Designing a minibinder against ribosomal protein uS8

A tyrosine in a loop, a few residues ahead of a pair of closely spaced glycines, marks the site studied here on small ribosomal subunit protein uS8 from Candidatus Berkelbacteria. The surrounding surface includes a second loop, a strand and parts of two helices, with further tyrosines and several lysines. The binder was a helical miniprotein of 64 residues.

Target sequence: MVNDPIANLLNNLRNGYASRKIEIDIKKSRLLLNLLKVFKKYKYIEDFKLNENKKSISITLAYNEQDGAIHSVKQISKPSRRVYVNASKIPYPKNGRGIIIITTPEGLMAHYEAKKKHIGGELICEVE

Starting binder sequence: SSEEKIRAHEEENAPIAKGMVKWMKRKGFSREEMIEDIKDLYMDKGLSEELAEKAAKRAIERFQ

The two are predicted to dock like this:
Amino acid sequence: MVNDPIANLLNNLRNGYASRKIEIDIKKSRLLLNLLKVFKKYKYIEDFKLNENKKSISITLAYNEQDGAIHSVKQISKPSRRVYVNASKIPYPKNGRGIIIITTPEGLMAHYEAKKKHIGGELICEVE
Amino acid sequence: SSEEKIRAHEEENAPIAKGMVKWMKRKGFSREEMIEDIKDLYMDKGLSEELAEKAAKRAIERFQ
Repeated sequence: MVNDPIANLLNNLRNGYASRKIEIDIKKSRLLLNLLKVFKKYKYIEDFKLNENKKSISITLAYNEQDGAIHSVKQISKPSRRVYVNASKIPYPKNGRGIIIITTPEGLMAHYEAKKKHIGGELICEVE
Repeated sequence: SSEEKIRAHEEENAPIAKGMVKWMKRKGFSREEMIEDIKDLYMDKGLSEELAEKAAKRAIERFQ
């Protein structure tokens, strides 16, 4: 199997919300820590913390009344195919809601932040 | 005319503009921040900066 920690994270988030879980655990990686900072910033998760063993991350899921904070998430770049865009080609979320997360030379950020800074990067995922 | 061009872009992009306004307002973006992001949308769709700003301001008033 191709190792894809982003796909694993997105699948765990999707499944955790579908099962109405309060908390999920994932394997630690620096990439996933940085991605979770963006998810927390936009309130798609409540919180996350590095567990005492330093090998896993506990993610506290966010619920708004009866609904999970993530309605949908779609991976864009995959190990088999990376999707890079310059600043002028950064897309908007299909229905205008949510964010597209982009890896840039200045870090991971939402699509509109990258547009404002006039920098392009690799499209990671779309979150609504 | 300029107004006809603006209205055509407004009609074509109404679903996306509506979603942007509602989502950004719910997340607590300032009016100035919403104008800038929606203006960028319309400029990407071919409007000049001046017309795009006008369309962005109208979208905020329409969908807020």

Nothing here was measured in an assay: both the structures and the verdict on each mutation came from computational prediction. Each step made one mutation in the best design so far and was judged against that design. Mutations always refer to the binder.

The first step was L41F, in the binder's second helix. The starting design could not be placed on the target with confidence, so Leu41 had no dependable contacts. Predicted affinity was higher with the mutation, and it was carried forward. The complex now had a defined arrangement, in which Phe41 packed against the target's loop tyrosine, Tyr92. A broad, flat ring probably gave that tyrosine a better surface to rest on than the branched leucine did.

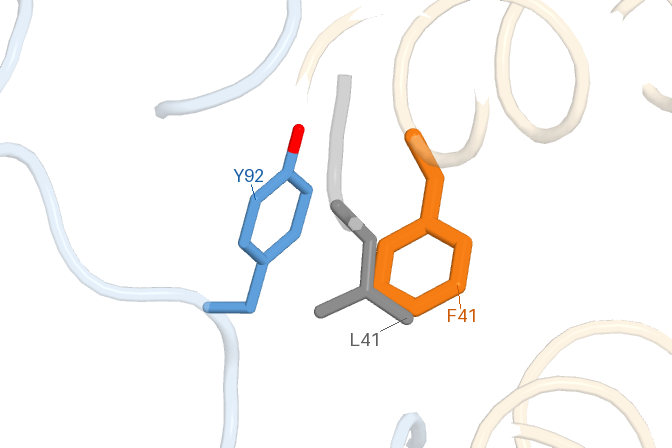
L41F beside target Tyr92, with the old side chain in gray, the new one in orange and the target in blue. Only one of the repeated predictions is pictured each time, with dashes for its possible hydrogen bonds; the text follows the consensus of the predictions, so the two can differ.

M24I changed a methionine in the first helix that lay against the target's Tyr112, itself part of a helix. Predicted affinity fell sharply, and Met24 stayed. The variant had no reliable placement, so its contacts could not be read. Isoleucine is also hydrophobic, but it branches right next to the backbone and may have lacked the reach or shape to meet the tyrosine ring.

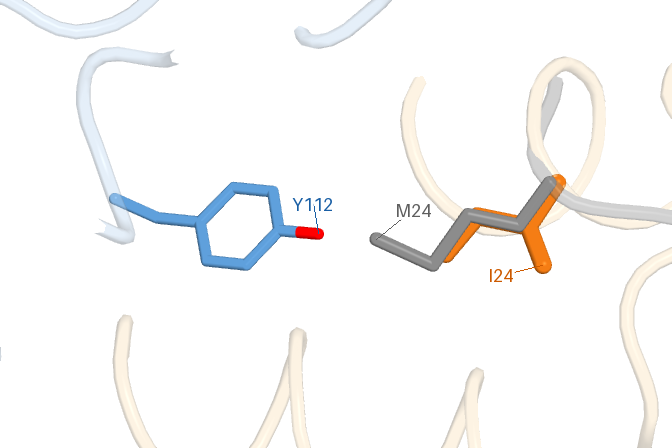
M24I shown with target Tyr112.

G19K put a long, charged side chain on the first helix, where Gly19 only grazed the target's loop at Asn95, Gly96 and Arg97. The result was a much lower predicted affinity, and the mutation was dropped. Again the model could not settle on a complex. Glycine may have let the helix approach this loop closely, whereas lysine would need room and would bring a positive charge near Arg97.

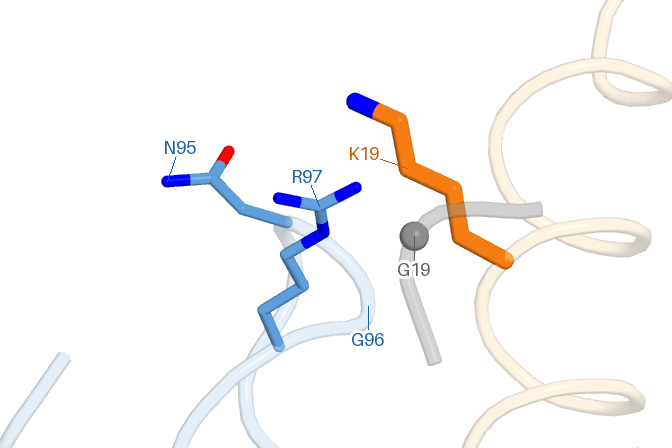
G19K next to the target loop residues Asn95, Gly96 and Arg97.

In the second helix, Asp44 formed a salt bridge with the target's Lys115, and D44N replaced it with a neutral residue of nearly the same shape. Predicted affinity was lower, so the aspartate remained. Asn44 hydrogen-bonded to target Tyr92, but the salt bridge was gone, as was the packing of binder Met24 on Tyr112. With the shape so little changed, the missing negative charge was the likeliest cause.

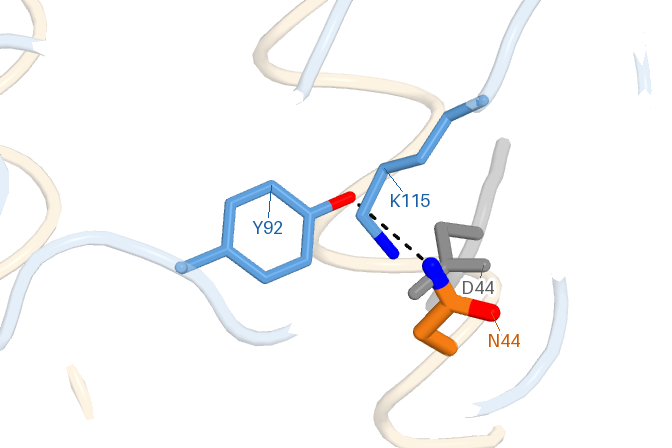
D44N with target Tyr92 and Lys115.

K27N shortened a lysine in the first helix that hydrogen-bonded to the backbone of target Lys43 and lay along target Tyr44. This variant had far lower predicted affinity and was set aside. It gave no trustworthy arrangement to inspect. Lysine offers a hydrocarbon stem for packing on a ring and a charged tip for bonding to backbone oxygen, and asparagine was probably too short to do both jobs.

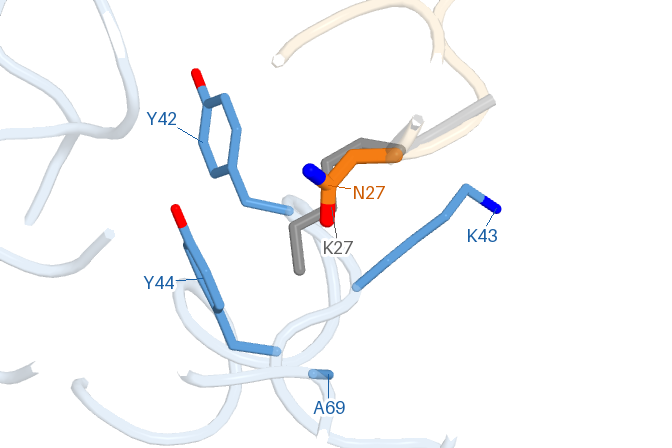
K27N, laid onto the earlier design's pose, with target Tyr42, Lys43, Tyr44 and Ala69.

D44F exchanged the acid paired with target Lys115 for an aromatic ring. It lowered predicted affinity and was not kept. Phe44 packed on target Tyr92, while at target Tyr112 the binder's Phe29 made contact and Met24 lost it. The added packing apparently did not make up for the salt bridge, much as the hydrogen bond from asparagine had not.

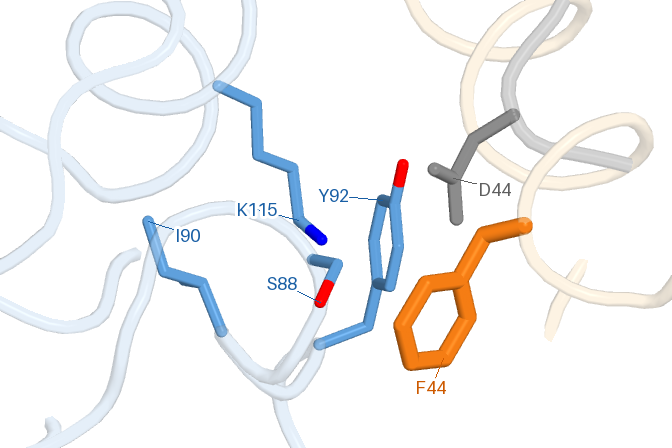
D44F among target Ser88, Ile90, Tyr92 and Lys115.

With K27S, a small hydroxyl side chain took the place of the lysine that reached the target's Lys43 backbone and Tyr44 ring. Predicted affinity dropped steeply, and Lys27 was retained. As with asparagine, the binder's position became uncertain. The two results suggested that polarity alone was insufficient here and that length, positive charge or both were needed.

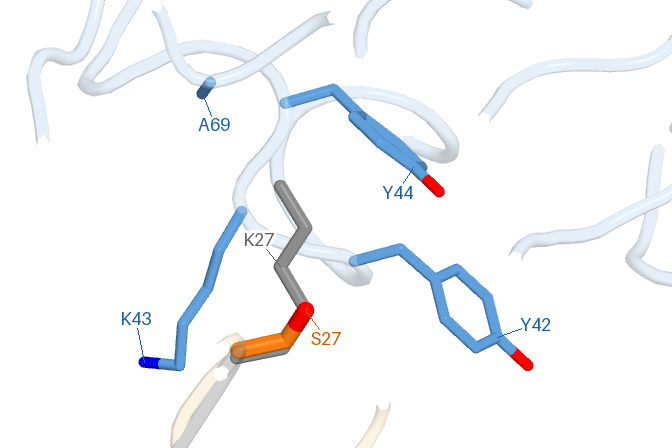
K27S, superimposed on the earlier design's pose, near target Tyr42, Lys43, Tyr44 and Ala69.

D44R reversed the charge of the residue that bridged to target Lys115. The predicted affinity came out lower, leaving the best design so far unchanged. Arg44 hydrogen-bonded to the target backbone at Ala87, Ser88 and Ile90 and packed on Ser88, Tyr92 and Lys115, but it set its positive charge close to that lysine. Elsewhere in the binder, Phe29 picked up Tyr112 and Asp40 bonded to Tyr92, while Met24 left Tyr112 and Lys27 lost its bond to the Lys43 backbone. None of the replacements at position 44 carried a negative charge, and that shared lack seemed to matter more than the contacts each one added.

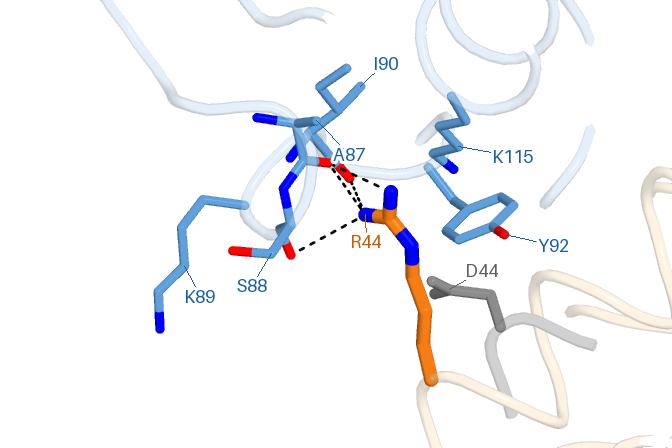
D44R with target Ala87, Ser88, Lys89, Ile90, Tyr92 and Lys115.

The next step, I16M, altered a residue in the first helix that had only brushed target Lys94, Asn95 and Gly96. Predicted affinity rose, and the mutation joined L41F in the best design so far. Met16 packed on Tyr92, Asn95 and Gly96, and the binder's Phe29 gained a contact with Tyr112. The longer, unbranched side chain could plausibly follow the contour of the loop and fill space that isoleucine had left open.

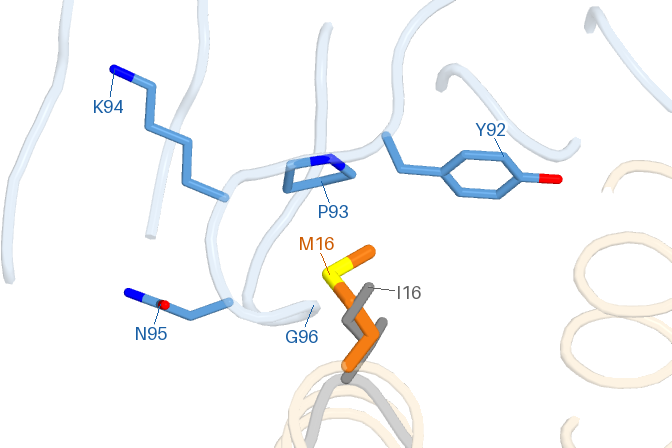
I16M along the target loop from Tyr92 to Gly96.

D40I made a hydrophobic residue of an aspartate in the second helix that was only in marginal contact with target Tyr92 and Lys116. The model gave this variant higher predicted affinity, so it was adopted. Ile40 packed against the target's Lys115 and Lys116, although binder Phe29 came away from Tyr112. Removing an acid near lysines might look costly, but Asp40 had formed no salt bridge with them. Isoleucine probably made better use of the spot by covering their hydrocarbon stems.

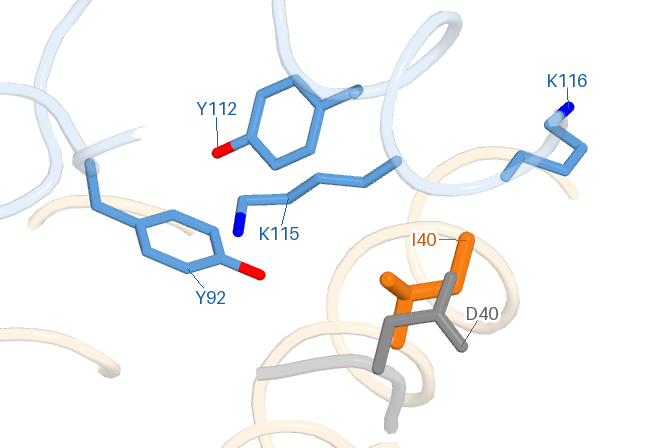
D40I with target Tyr92, Tyr112, Lys115 and Lys116.

F41H swapped the phenyl ring resting on target Tyr92 for a smaller, polar ring. Predicted affinity was much lower, and Phe41 stayed. His41 still packed on Tyr92 and also bonded to it through the binder's backbone, but Met16 lost its contact with target Gly96 and Met24 its contact with Tyr112. Aromatic character alone thus seemed insufficient; a nonpolar ring here may also have helped seat the first helix.

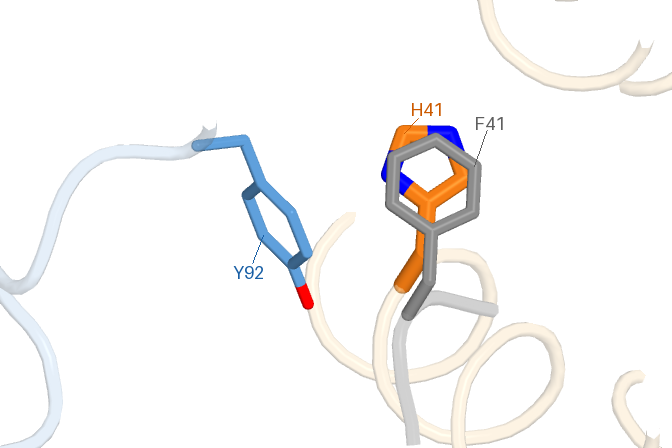
F41H beside target Tyr92.

F41R put a long, positively charged side chain in place of the same ring on Tyr92. This brought a large fall in predicted affinity and was discarded. Arg41 packed on the tyrosine, yet binder Met16 pulled away from target Asn95 and Gly96, and binder Trp23 lost a hydrogen bond to target Tyr44. Arginine can stack on aromatic rings, but its charge was probably a poor match for a hydrophobic contact on an already basic surface.

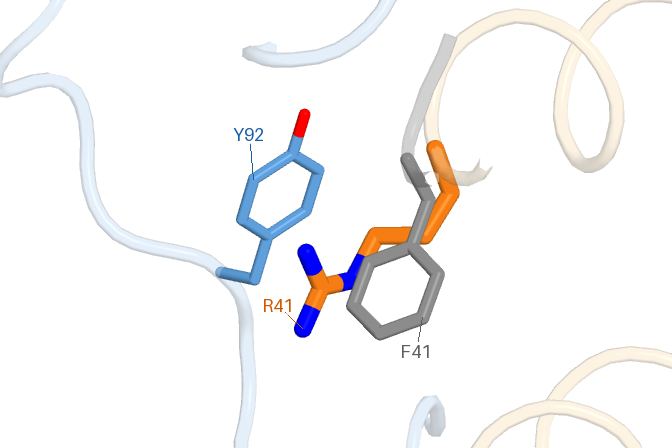
F41R and target Tyr92.

F41L returned the original leucine to the position where phenylalanine met Tyr92, now with Met16 and Ile40 present. Predicted affinity went down, and the phenylalanine was kept. This time the leucine design had a readable interface, with Leu41 on Tyr92, but Met16 no longer packed on target Asn95, nor Met24 on Tyr112. Leucine cost less than histidine or arginine, which suggested that the position needed a nonpolar side chain above all and was best served by a large, flat one.

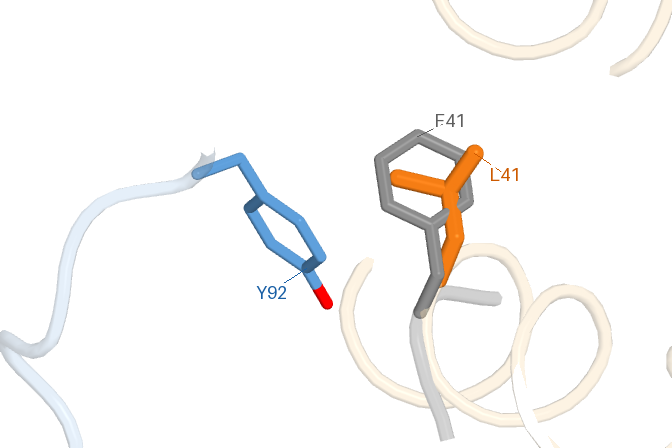
F41L shown against target Tyr92.

Met20, in the first helix, packed on both Gly96 and Tyr112 of the target, and M20E turned it into an acid of similar length. Predicted affinity was far lower, so the methionine remained. Glu20 still lay on Gly96 and now hydrogen-bonded to Tyr112, while binder Ile40 lost contact with Lys115. Partly burying a carboxylate without a salt bridge probably cost more than the hydrogen bond returned.

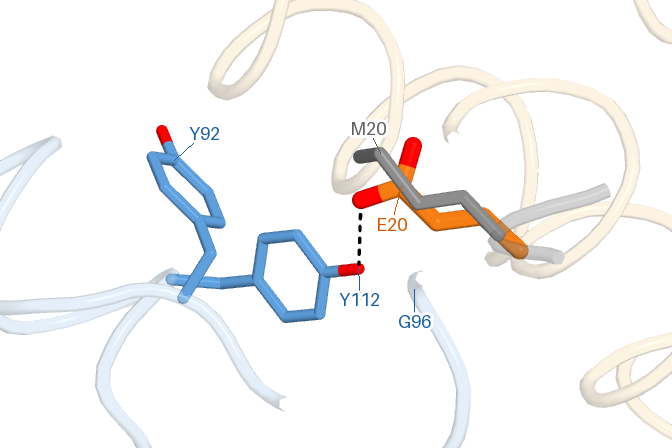
M20E with target Tyr92, Gly96 and Tyr112.

W23F trimmed a large side chain in the first helix. Trp23 had packed on the target's Tyr42, Tyr44, Arg97, Gly98 and Ile99 and hydrogen-bonded to Tyr44. The mutation raised predicted affinity and became part of the best design so far. Phe23 kept Arg97, Gly98 and Ile99, gave up Tyr42 and Tyr44, and reached Tyr112. The backbone of binder Phe41 also gained a hydrogen bond to Tyr92, while Ile40 came off Lys115. The smaller ring may have let the binder settle more snugly, though the contacts alone did not make the gain obvious.

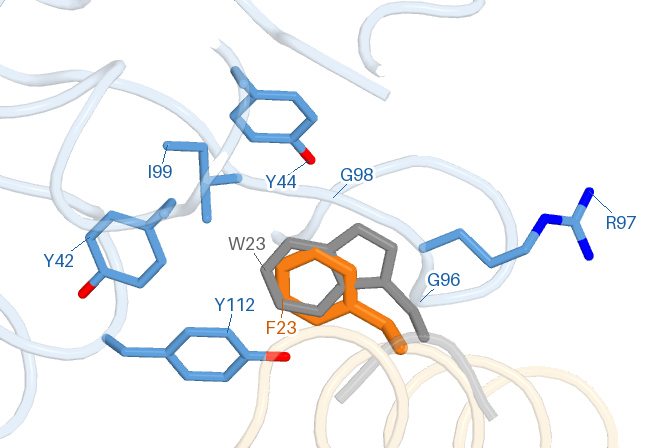
W23F amid target Tyr42, Tyr44, Gly96, Arg97, Gly98, Ile99 and Tyr112.

D37F placed a ring in the second helix where Asp37 packed on target Tyr112 and formed a salt bridge with Lys116. Lower predicted affinity followed, and the mutation was not taken forward. Phe37 packed on Tyr112 but could not replace the salt bridge. The backbone of binder Lys27 gained a bond to Lys43 and Asp44 packed on Tyr92, while the Phe41 backbone lost its bond to Tyr92. Unlike Asp40, this aspartate had a charged partner, which probably explained why a hydrophobic replacement fared differently.

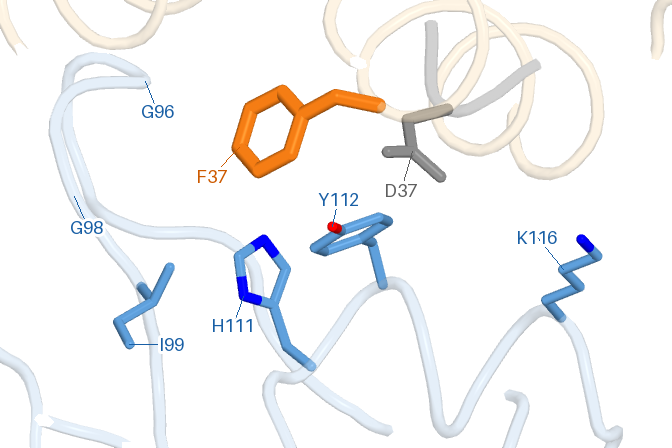
D37F with target Gly96, Gly98, Ile99, His111, Tyr112 and Lys116.

M24F offered an aromatic ring in place of the methionine lying on target Tyr112. Predicted affinity was essentially unchanged, and the design with Met24 stood. Phe24 packed on the same tyrosine, and other contacts shuffled. Binder Phe23 traded Ile99 for Tyr44, Lys27 packed on Lys43 and moved a backbone-directed hydrogen bond from Tyr42 to Ala69, and Glu36 left Lys116. Methionine and phenylalanine both extend well out from the helix without branching at its surface, which may be why they served here when isoleucine had not.

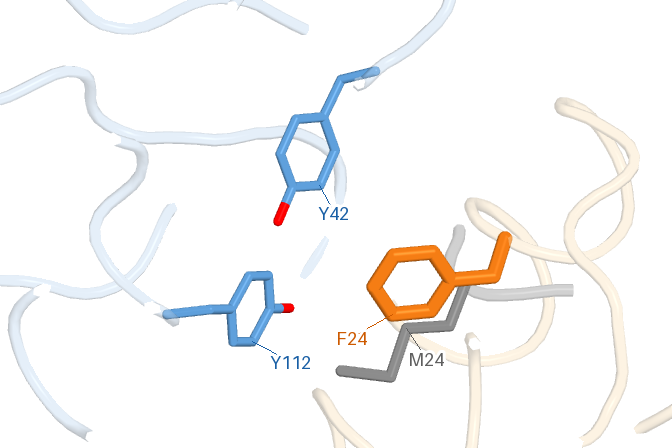
M24F near target Tyr42 and Tyr112.

The best design overall was L41F+I16M+D40I+W23F. Its predicted affinity was far higher than that of the starting design, and its interface was modelled with confidence.

Final binder sequence: SSEEKIRAHEEENAPMAKGMVKFMKRKGFSREEMIEDIKIFYMDKGLSEELAEKAAKRAIERFQ

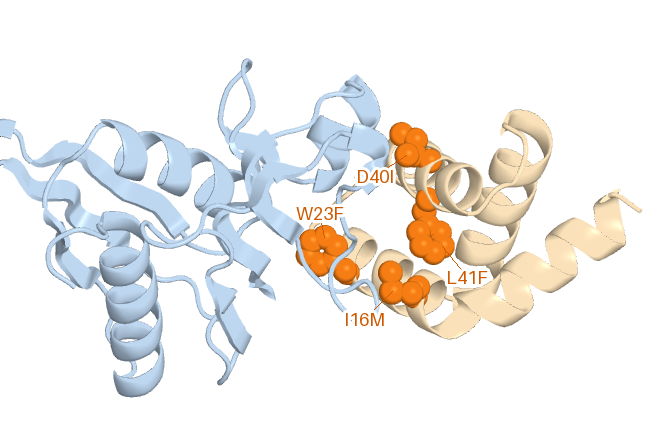
The whole final complex, with the target in pale blue, the binder in pale orange and the side chains that differ from the start as orange spheres.

The predictions favored a hydrophobic core built around the target's Tyr92, its Asn95 to Ile99 stretch and Tyr112. On the binder, that meant phenylalanine at 41 against Tyr92, flexible methionines at 16 and 20 over the loop, phenylalanine in preference to tryptophan at 23, and methionine or phenylalanine at 24 against Tyr112. Around this core they favored Lys27, long enough to lie on Tyr44 and bond to the target backbone at Tyr42 and Lys43, along with Asp37 and Asp44 paired to the target's Lys116 and Lys115. Position 40, which had no salt bridge to lose, did better as an isoleucine against Lys116.

The changes to avoid, by the same predictions, were polar or charged side chains at binder positions 20 and 41, isoleucine at 24, short polar residues at 27, lysine in place of Gly19, and giving up either salt-bridging aspartate, even in exchange for new packing or hydrogen bonds.